The starting design is a 93-residue helical minibinder that lies against its target, an Immunity protein 40 domain-containing protein from Euryarchaeota.

Target sequence: MNRKYGFPSYFPEILLEKAVDLKEIGIYNYAWKSDESIATVEFLANNGFIILGGDVFSLNNEVIESTGDSWYFESENIREKATIDESKEQAVSYIEKYAKKNTDEEYIYSIVFEASK

Starting binder sequence: MKKKKITKQRARFTVKRILFQAKNSDPEVPPEELVKDLIRYVKVFLERVPDEDLEDEDVLFLKEIYEELEELREDFDEEKLEEVLRKLRKYLE

The two are predicted to dock like this:
């Protein structure tokens, strides 16, 4: 399976197999259900990527719709390792809170990230 | 001042999302299609701006970007698209 959208070549195949490709709605990214999106955030952060934020979509009967909800990393000091861990924690917290709030529907989460150099 | 800080952070993330989309777009997809996708991101941001923030400098910046992208949708010009992307990168500096 080819990794698209800037995901590293070593990104876990098990997570990629569970991805929803958002290309059909004009978004060049993947999205995952809450547990897999958290695993994706953790993998990316553990591999040196800052989690800039993400977007929430609903998936009903194979129809993908934007909820308009998103999160973004809020940092007063954008530095190295501590920033990566903080960005991971904010993303995980947002996804967990969102999933708990809306138990009647299935949501998927896309992640915007960048390499820390 | 928390409200203005929130609006600035939302605007900055919108720009980061646009640049992420542009960086990772499929090279086989015509750049005219990318313009439509970028318009969507800016439109979602602008639609959620409260009335009291309509004169905010970050909102006005993205409104200008929206208008430039709409002109590109009507009459595509690759050089002008690159100028818009350069403005977005400069905004984040």
């Amino acid at each position: 399976m080819n990794r698209k959208y800037g995901f590293p070549s070593y990104f876990p195949e098990i997570l990629l197999e569970k991805a929803v490709d958002l290309k059909e709605i004009g978004i060049y990214n993947y999205a995952w259900k809450s547990d897999e999106s958290i695993a994706t955030v953790e993998f990316l952060a553990n591999n040196g990527f800052i989690i800039l934020g993400g977007d929430v979509f609903s998936l009903n009967n194979e129809v993908i719709e934007s909820t308009g909800d998103s999160w973004y990393f809020e940092s007063e000091n954008i530095r190295e390792k501590a920033t990566i861990d903080e960005s991971k924690e904010q993303a995980v917290s947002y996804i967990e809170k969102y999933a708990k709030k809306n138990t009647d529907e299935e949501y998927i989460y896309s992640i915007v990230f960048e390499a820390s150099k | 001042m928390k409200k203005k800080k929130i609006t600035k952070q939302r605007a900055r993330f919108t720009v980061k999302r646009i640049l992420f989309q542009a960086k990772n777009s499929d090279p086989e997809v015509p750049p005219e299609e990318l313009v439509k996708d970028l318009i969507r991101y800016v439109k979602v941001f602008l639609e959620r701006v409260p009335d009291e923030d309509l004169e905010d400098e970050d909102v006005l910046f993205l409104k200008e970007i929206y208008e430039e992208l709409e002109e590109l949708r009507e009459d595509f010009d690759e050089e002008k698209l690159e100028e818009v992307l350069r403005k977005l990168r400069k905004y984040l500096e």

The binder's first helix runs across a surface of target strands and loops. Along it, Q9 and R10 meet target Y72, F13 and F20 rest on the strands, and Q21 and N24 hydrogen-bond to loop backbone. The following loop and the second helix add contacts around the edge. All structures and binding changes here come from a computational model, not from observation. Each mutant is compared with the parent sequence, meaning the best design up to that point.

## F to E at position 20

Binder F20 rests against target N29, V112 and F113. Relative to the parent sequence, would F to E at position 20 be expected to raise or lower binding?

Lower it, most likely. The model cannot place this mutant on the target with confidence, so there are no new contacts to read. A plausible cause is that a charged carboxylate, which is costly to remove from water, replaces a ring suited to this largely nonpolar patch.

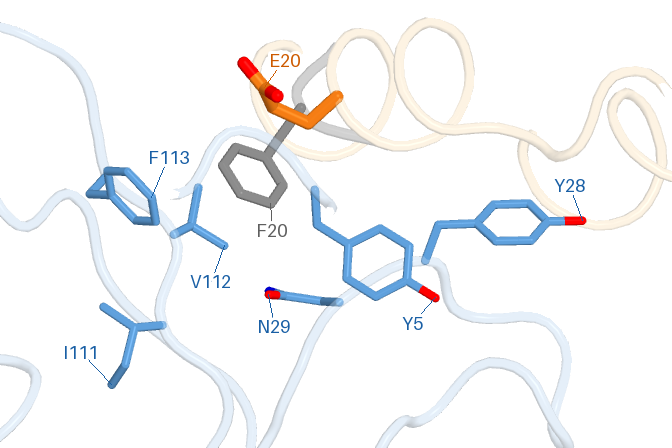
F to E at position 20 near target N29, V112 and F113, with the old side chain in gray, the new one in orange and target residues in blue. Throughout, dashed lines are the polar contacts of just the one model drawn; the description keeps to bonds found in a majority of the models.

## I to A at position 6

Binder I6, early in the first helix, only grazes target Y72. Does I to A at position 6 improve binding?

No, it is predicted to be roughly neutral. Alanine brushes Y72 just as lightly, which suggests that the extra carbons of isoleucine add little here. The parent sequence keeps I6.

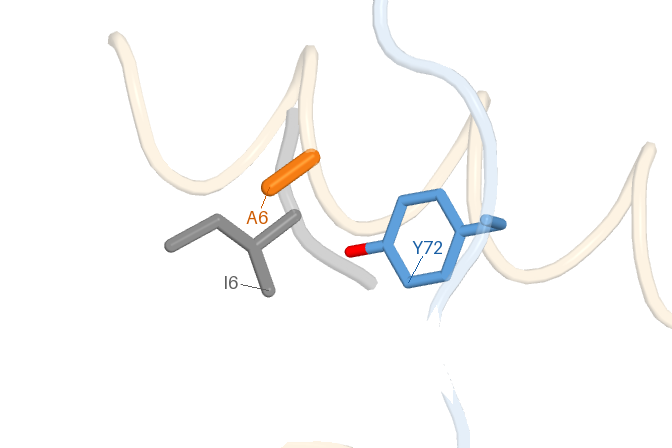
I to A at position 6, beside target Y72.

## Q to T at position 21

Binder Q21 hydrogen-bonds to the backbone of target G26 and Y28 and lies against I27 and Y28. True or false: Q to T at position 21 strengthens binding.

False; predicted binding gets weaker, and no reliable bound arrangement emerges. Threonine is also polar, but it is shorter and has a hydroxyl in place of an amide. It probably cannot span the distance to the loop and make both hydrogen bonds.

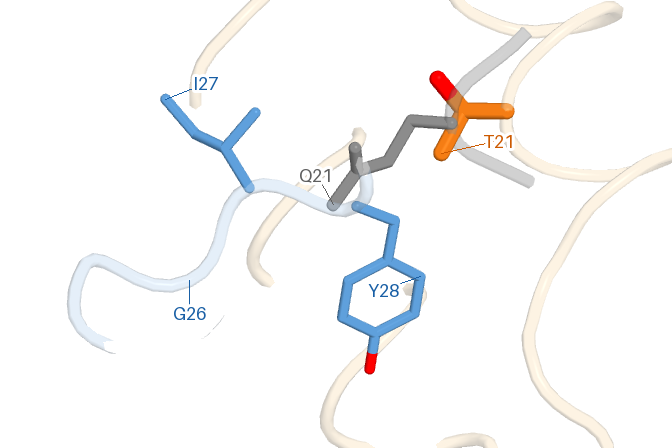
Q to T at position 21, with target G26, I27 and Y28.

## R to Q at position 17

Binder R17, midway along the first helix, forms a salt bridge with target D55. True or false: relative to the parent sequence, R to Q at position 17 would favor binding.

False; binding is expected to stay about the same. Q17 hydrogen-bonds to D55, while binder K16 gains a salt bridge with target E114 and binder Q9 a hydrogen bond to the backbone of target S75. The charge pairing at position 17 appears replaceable, and R17 stays in the parent sequence.

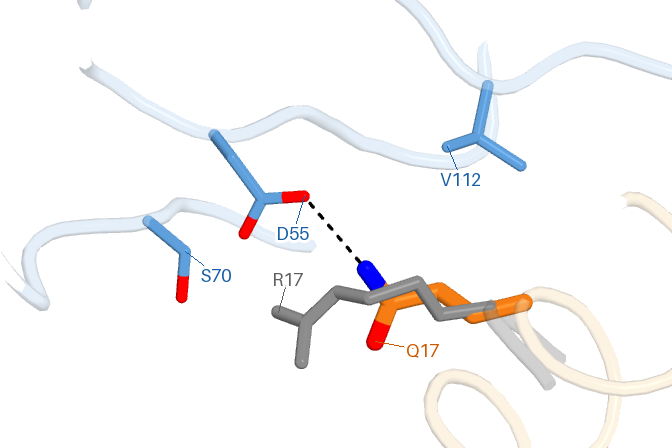
R to Q at position 17, with target D55, S70 and V112.

## F to Y at position 13

Binder F13 sits among target L52, G53, Y72 and V112. If F to Y at position 13 were made, would you call the result a stronger or weaker binder?

Stronger, according to the prediction. The ring keeps all those contacts, and Y13 adds hydrogen bonds to target D55 and the backbone of G54. Elsewhere, binder R12 and K16 form salt bridges with target E74, while binder Q21 and D37 lose their packing against target I27 and G26, respectively. The likely advantage is a hydroxyl that finds polar partners without disturbing the ring's fit. Y13 joins the parent sequence.

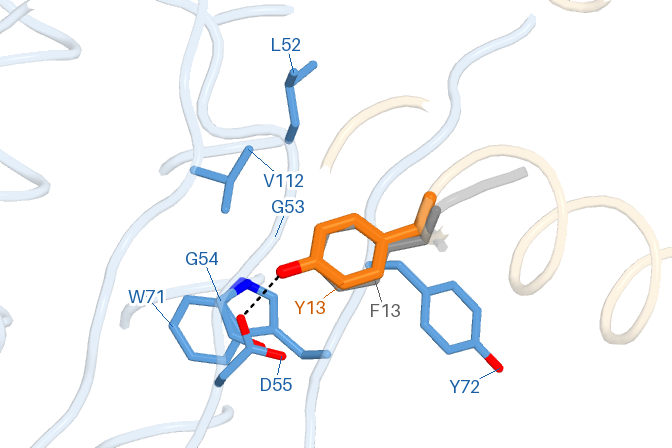
F to Y at position 13, surrounded by target L52, G53, G54, D55, Y72 and V112.

## Q to F at position 9

Binder Q9 lies against target Y72 and E74. What is your best estimate of whether Q to F at position 9 strengthens, weakens or preserves binding?

It strengthens binding, by the computed estimate. F9 touches the same two residues, so any gain seems to lie in the quality of the packing. A flat, nonpolar ring may cover Y72 and the carbon portion of E74 better than a flexible, polar side chain does. F9 is carried forward along with Y13.

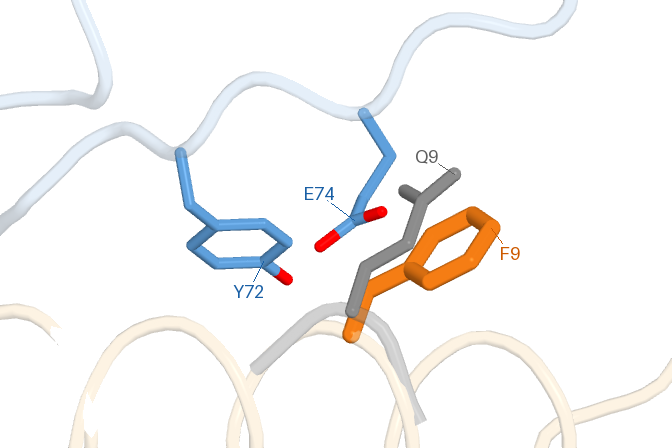
Q to F at position 9, next to target Y72 and E74.

## F to V at position 20

In the updated parent sequence, F20 still contacts target N29, V112 and F113. Would F to V at position 20 be expected to raise or lower binding?

Lower it, most likely, and by a lot. V20 reaches only V112. Binder R12 also loses its salt bridge with target E74, and binder N24 its hydrogen bond to target G6. New contacts from binder V29 to target Y28 and from binder R48 to target D69 do not compensate. Valine is nonpolar but seems too small to fill the space the ring occupies.

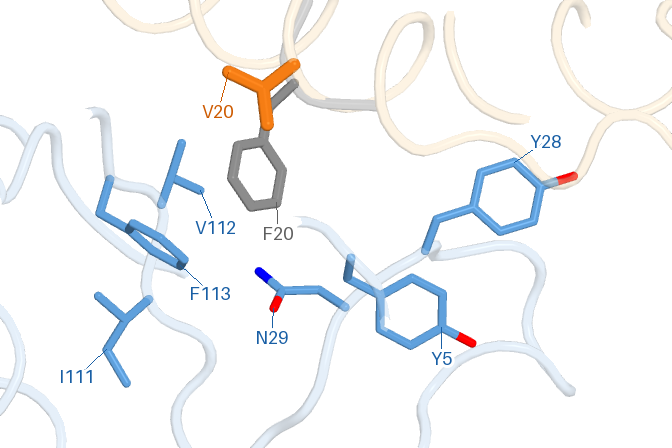
F to V at position 20, with target N29, V112 and F113.

## R to S at position 17

Binder R17 remains paired with target D55 in a salt bridge. Does R to S at position 17 improve binding?

No, the prediction is roughly neutral. S17 gives up D55 and only skims target V112. Binder Y13 now packs against D55, and binder Q21 and D37 regain their packing on target I27 and G26, although binder K5 loses its salt bridge with target E76. With both glutamine and serine tolerated, the bridge to D55 looks dispensable. The parent sequence is unchanged.

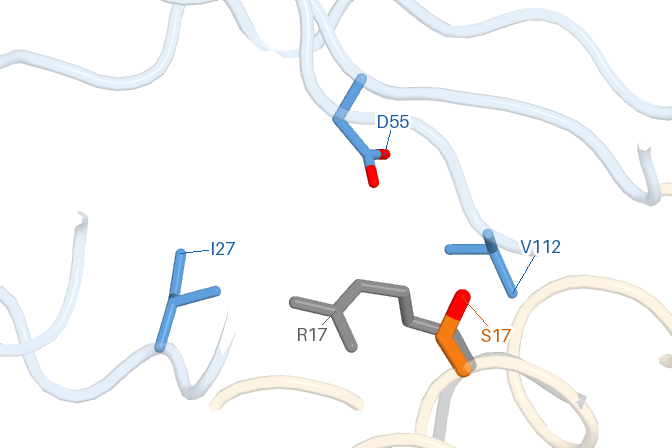
R to S at position 17, with target I27, D55 and V112.

## N to Y at position 24

Binder N24, at the end of the first helix, touches target Y5 and hydrogen-bonds to the backbone of Y5 and G6. True or false: N to Y at position 24 strengthens binding.

False; modelled binding gets much weaker. Y24 lies against Y5 and G6 but makes neither hydrogen bond, and the salt bridges from binder R12 and K16 to target E74 disappear. Nonpolar contact apparently cannot replace a compact amide matched to the loop's backbone.

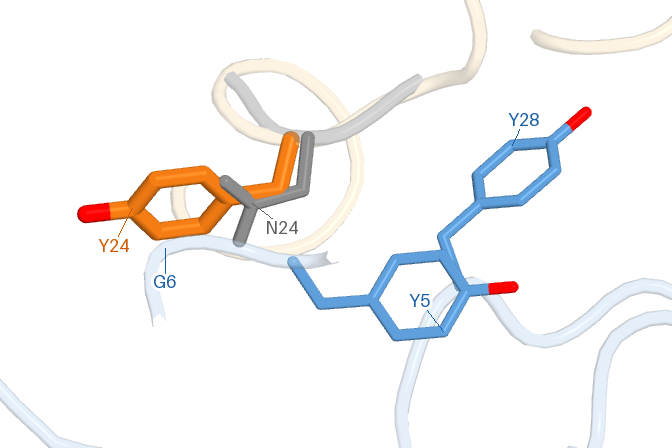
N to Y at position 24, near target Y5, G6 and Y28.

## R to F at position 10

Binder R10, next to F9, leans on target Y72. True or false: relative to the parent sequence, R to F at position 10 would favor binding.

False; it is predicted to disfavor binding strongly. F10 still touches Y72, while binder R12 and K16 lose their salt bridges with target E74. These contacts do not clearly explain so large a drop. Arginine's flexibility or its positive charge near an acidic surface may matter, but this mutant cannot separate the two.

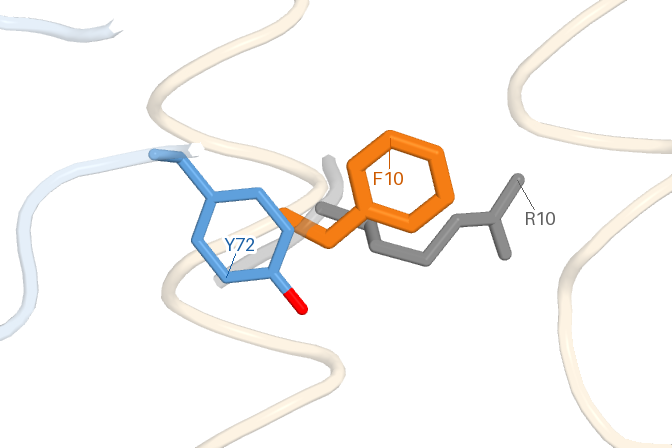
R to F at position 10, beside target Y72.

## F to R at position 9

The ring of binder F9 covers target Y72 and E74. If F to R at position 9 were made, would you call the result a stronger or weaker binder?

Weaker, in the model. R9 keeps both neighbors and adds a salt bridge with target E76, yet that is not enough. Surface salt bridges compete with water and often yield little, so the ring's packing is probably worth more. F9 stays.

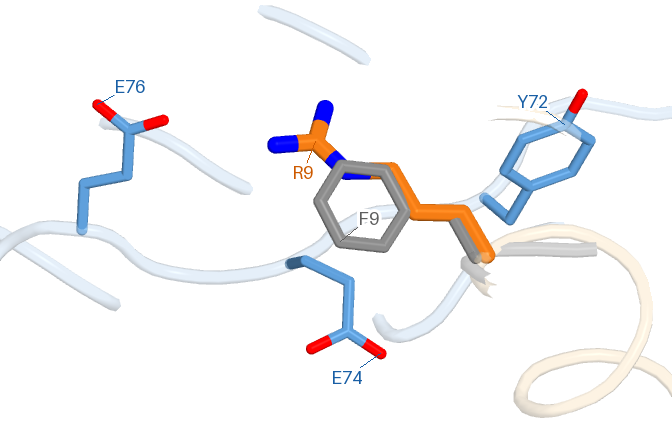
F to R at position 9, with target Y72, E74 and E76.

## R to M at position 48

Binder R48, on the second helix, touches target G68 and hydrogen-bonds to its backbone. Would you estimate that R to M at position 48 strengthens, weakens or preserves binding?

It weakens binding, by the computed estimate. M48 makes no lasting contact with the target. Methionine is long and flexible, but its side chain cannot donate a hydrogen bond, which is probably what holds arginine against this loop. R48 is retained.

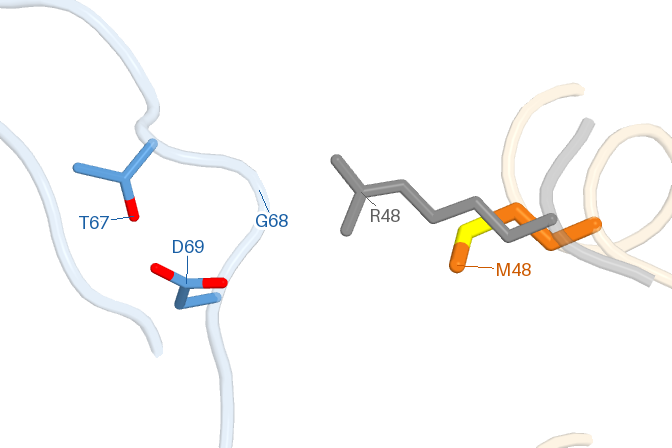
R to M at position 48, near target T67, G68 and D69.

## F to M at position 20

Binder F20 spans target N29, V112 and F113. Would F to M at position 20 be expected to raise or lower binding?

Lower it sharply, most likely. M20 keeps only the contact with V112. Binder R12 and K16 lose their salt bridges with target E74, and K16 pairs with E114 instead. Taken with glutamate and valine, this suggests that the site needs the breadth of a ring, and that neither length nor nonpolar character is sufficient.

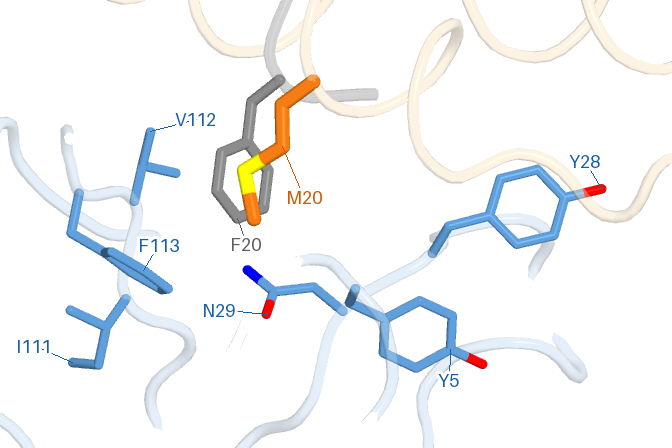
F to M at position 20, with target N29, V112 and F113.

## K to Y at position 16

Binder K16 lies against target L52 and forms a salt bridge with E74. Does K to Y at position 16 improve binding?

Yes, it is predicted to. Y16 keeps L52 and also reaches target I78. Neither it nor binder R12 bridges to E74, but binder K8 pairs with target E76, binder I6 settles onto target Y72, and binder F9 extends to target S75. A ring against two nonpolar side chains seems to suit this spot better than lysine, and the E74 bridges are evidently not essential. Y16 enters the parent sequence.

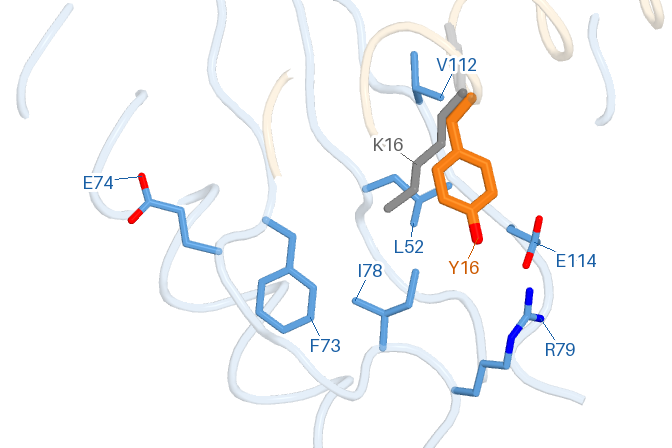
K to Y at position 16, with target L52, E74 and I78 among its neighbors.

## N to I at position 24

In this parent sequence, N24 touches target Y5 and hydrogen-bonds to its backbone. True or false: N to I at position 24 strengthens binding.

False; predicted binding gets far weaker, and the model finds no dependable way to seat the binder. Isoleucine is close to asparagine in size but has no polar group in its side chain. Together with the tyrosine result, this points to the amide's hydrogen bonding as the likely requirement.

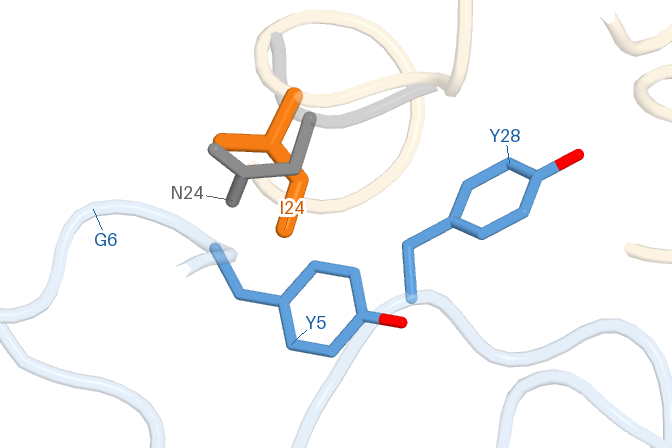
N to I at position 24, near target Y5, G6 and Y28.

## F to S at position 9

Binder F9 now contacts target Y72, E74, S75 and E76. True or false: relative to the parent sequence, F to S at position 9 would favor binding.

False; it is expected to disfavor binding. S9 touches only Y72. Binder I6 loses its packing on Y72, binder K8 its salt bridge with E76, and binder R12 a hydrogen bond to the backbone of target F73. Serine probably leaves too much of this loop uncovered, so F9 is kept.

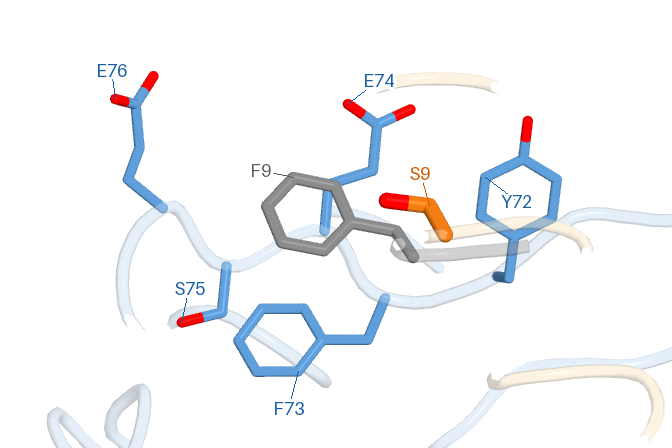
F to S at position 9, with target Y72, F73, E74, S75 and E76.

## What the target favors

The best design carries Q to F at position 9, F to Y at position 13 and K to Y at position 16. It is predicted to bind far better than the starting design, with a confidently modelled interface.

Final binder sequence: MKKKKITKFRARYTVYRILFQAKNSDPEVPPEELVKDLIRYVKVFLERVPDEDLEDEDVLFLKEIYEELEELREDFDEEKLEEVLRKLRKYLE

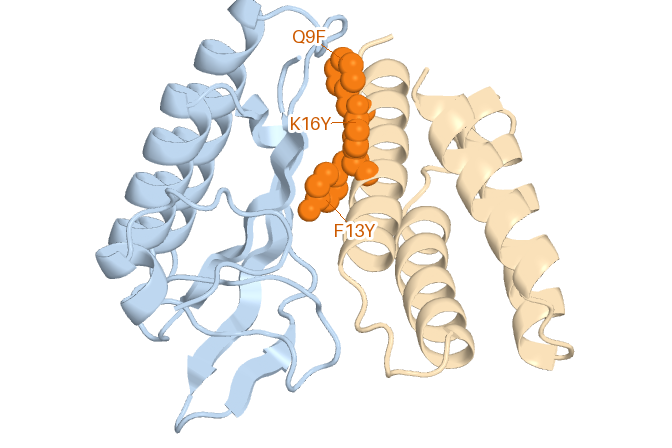
The final complex, with the target in pale blue, the binder in pale orange and the side chains that differ from the start as orange spheres.

The predictions favor a row of aromatic side chains along the binder's first helix. F9 covers target Y72 and the adjoining loop, Y13 fills the site by L52 and V112 while hydrogen-bonding to G54 and D55, Y16 meets L52 and I78, and F20 spans N29, V112 and F113. Around that row, they favor polar side chains that reach target backbone: Q21 to G26 and Y28, N24 to Y5, and R48 to G68. Binder R10 is also worth keeping, for reasons that remain unclear, whereas positions 6 and 17 tolerate the smaller residues tried.

The predictions argue against giving up the ring at position 9 or 20, shortening Q21, or replacing N24 or R48 with a more nonpolar residue. They also caution against adding rings indiscriminately, since those tried at positions 10 and 24 fare badly. Where this interface offers a choice between a salt bridge and a well-seated ring, as at positions 9 and 16, the model prefers the ring.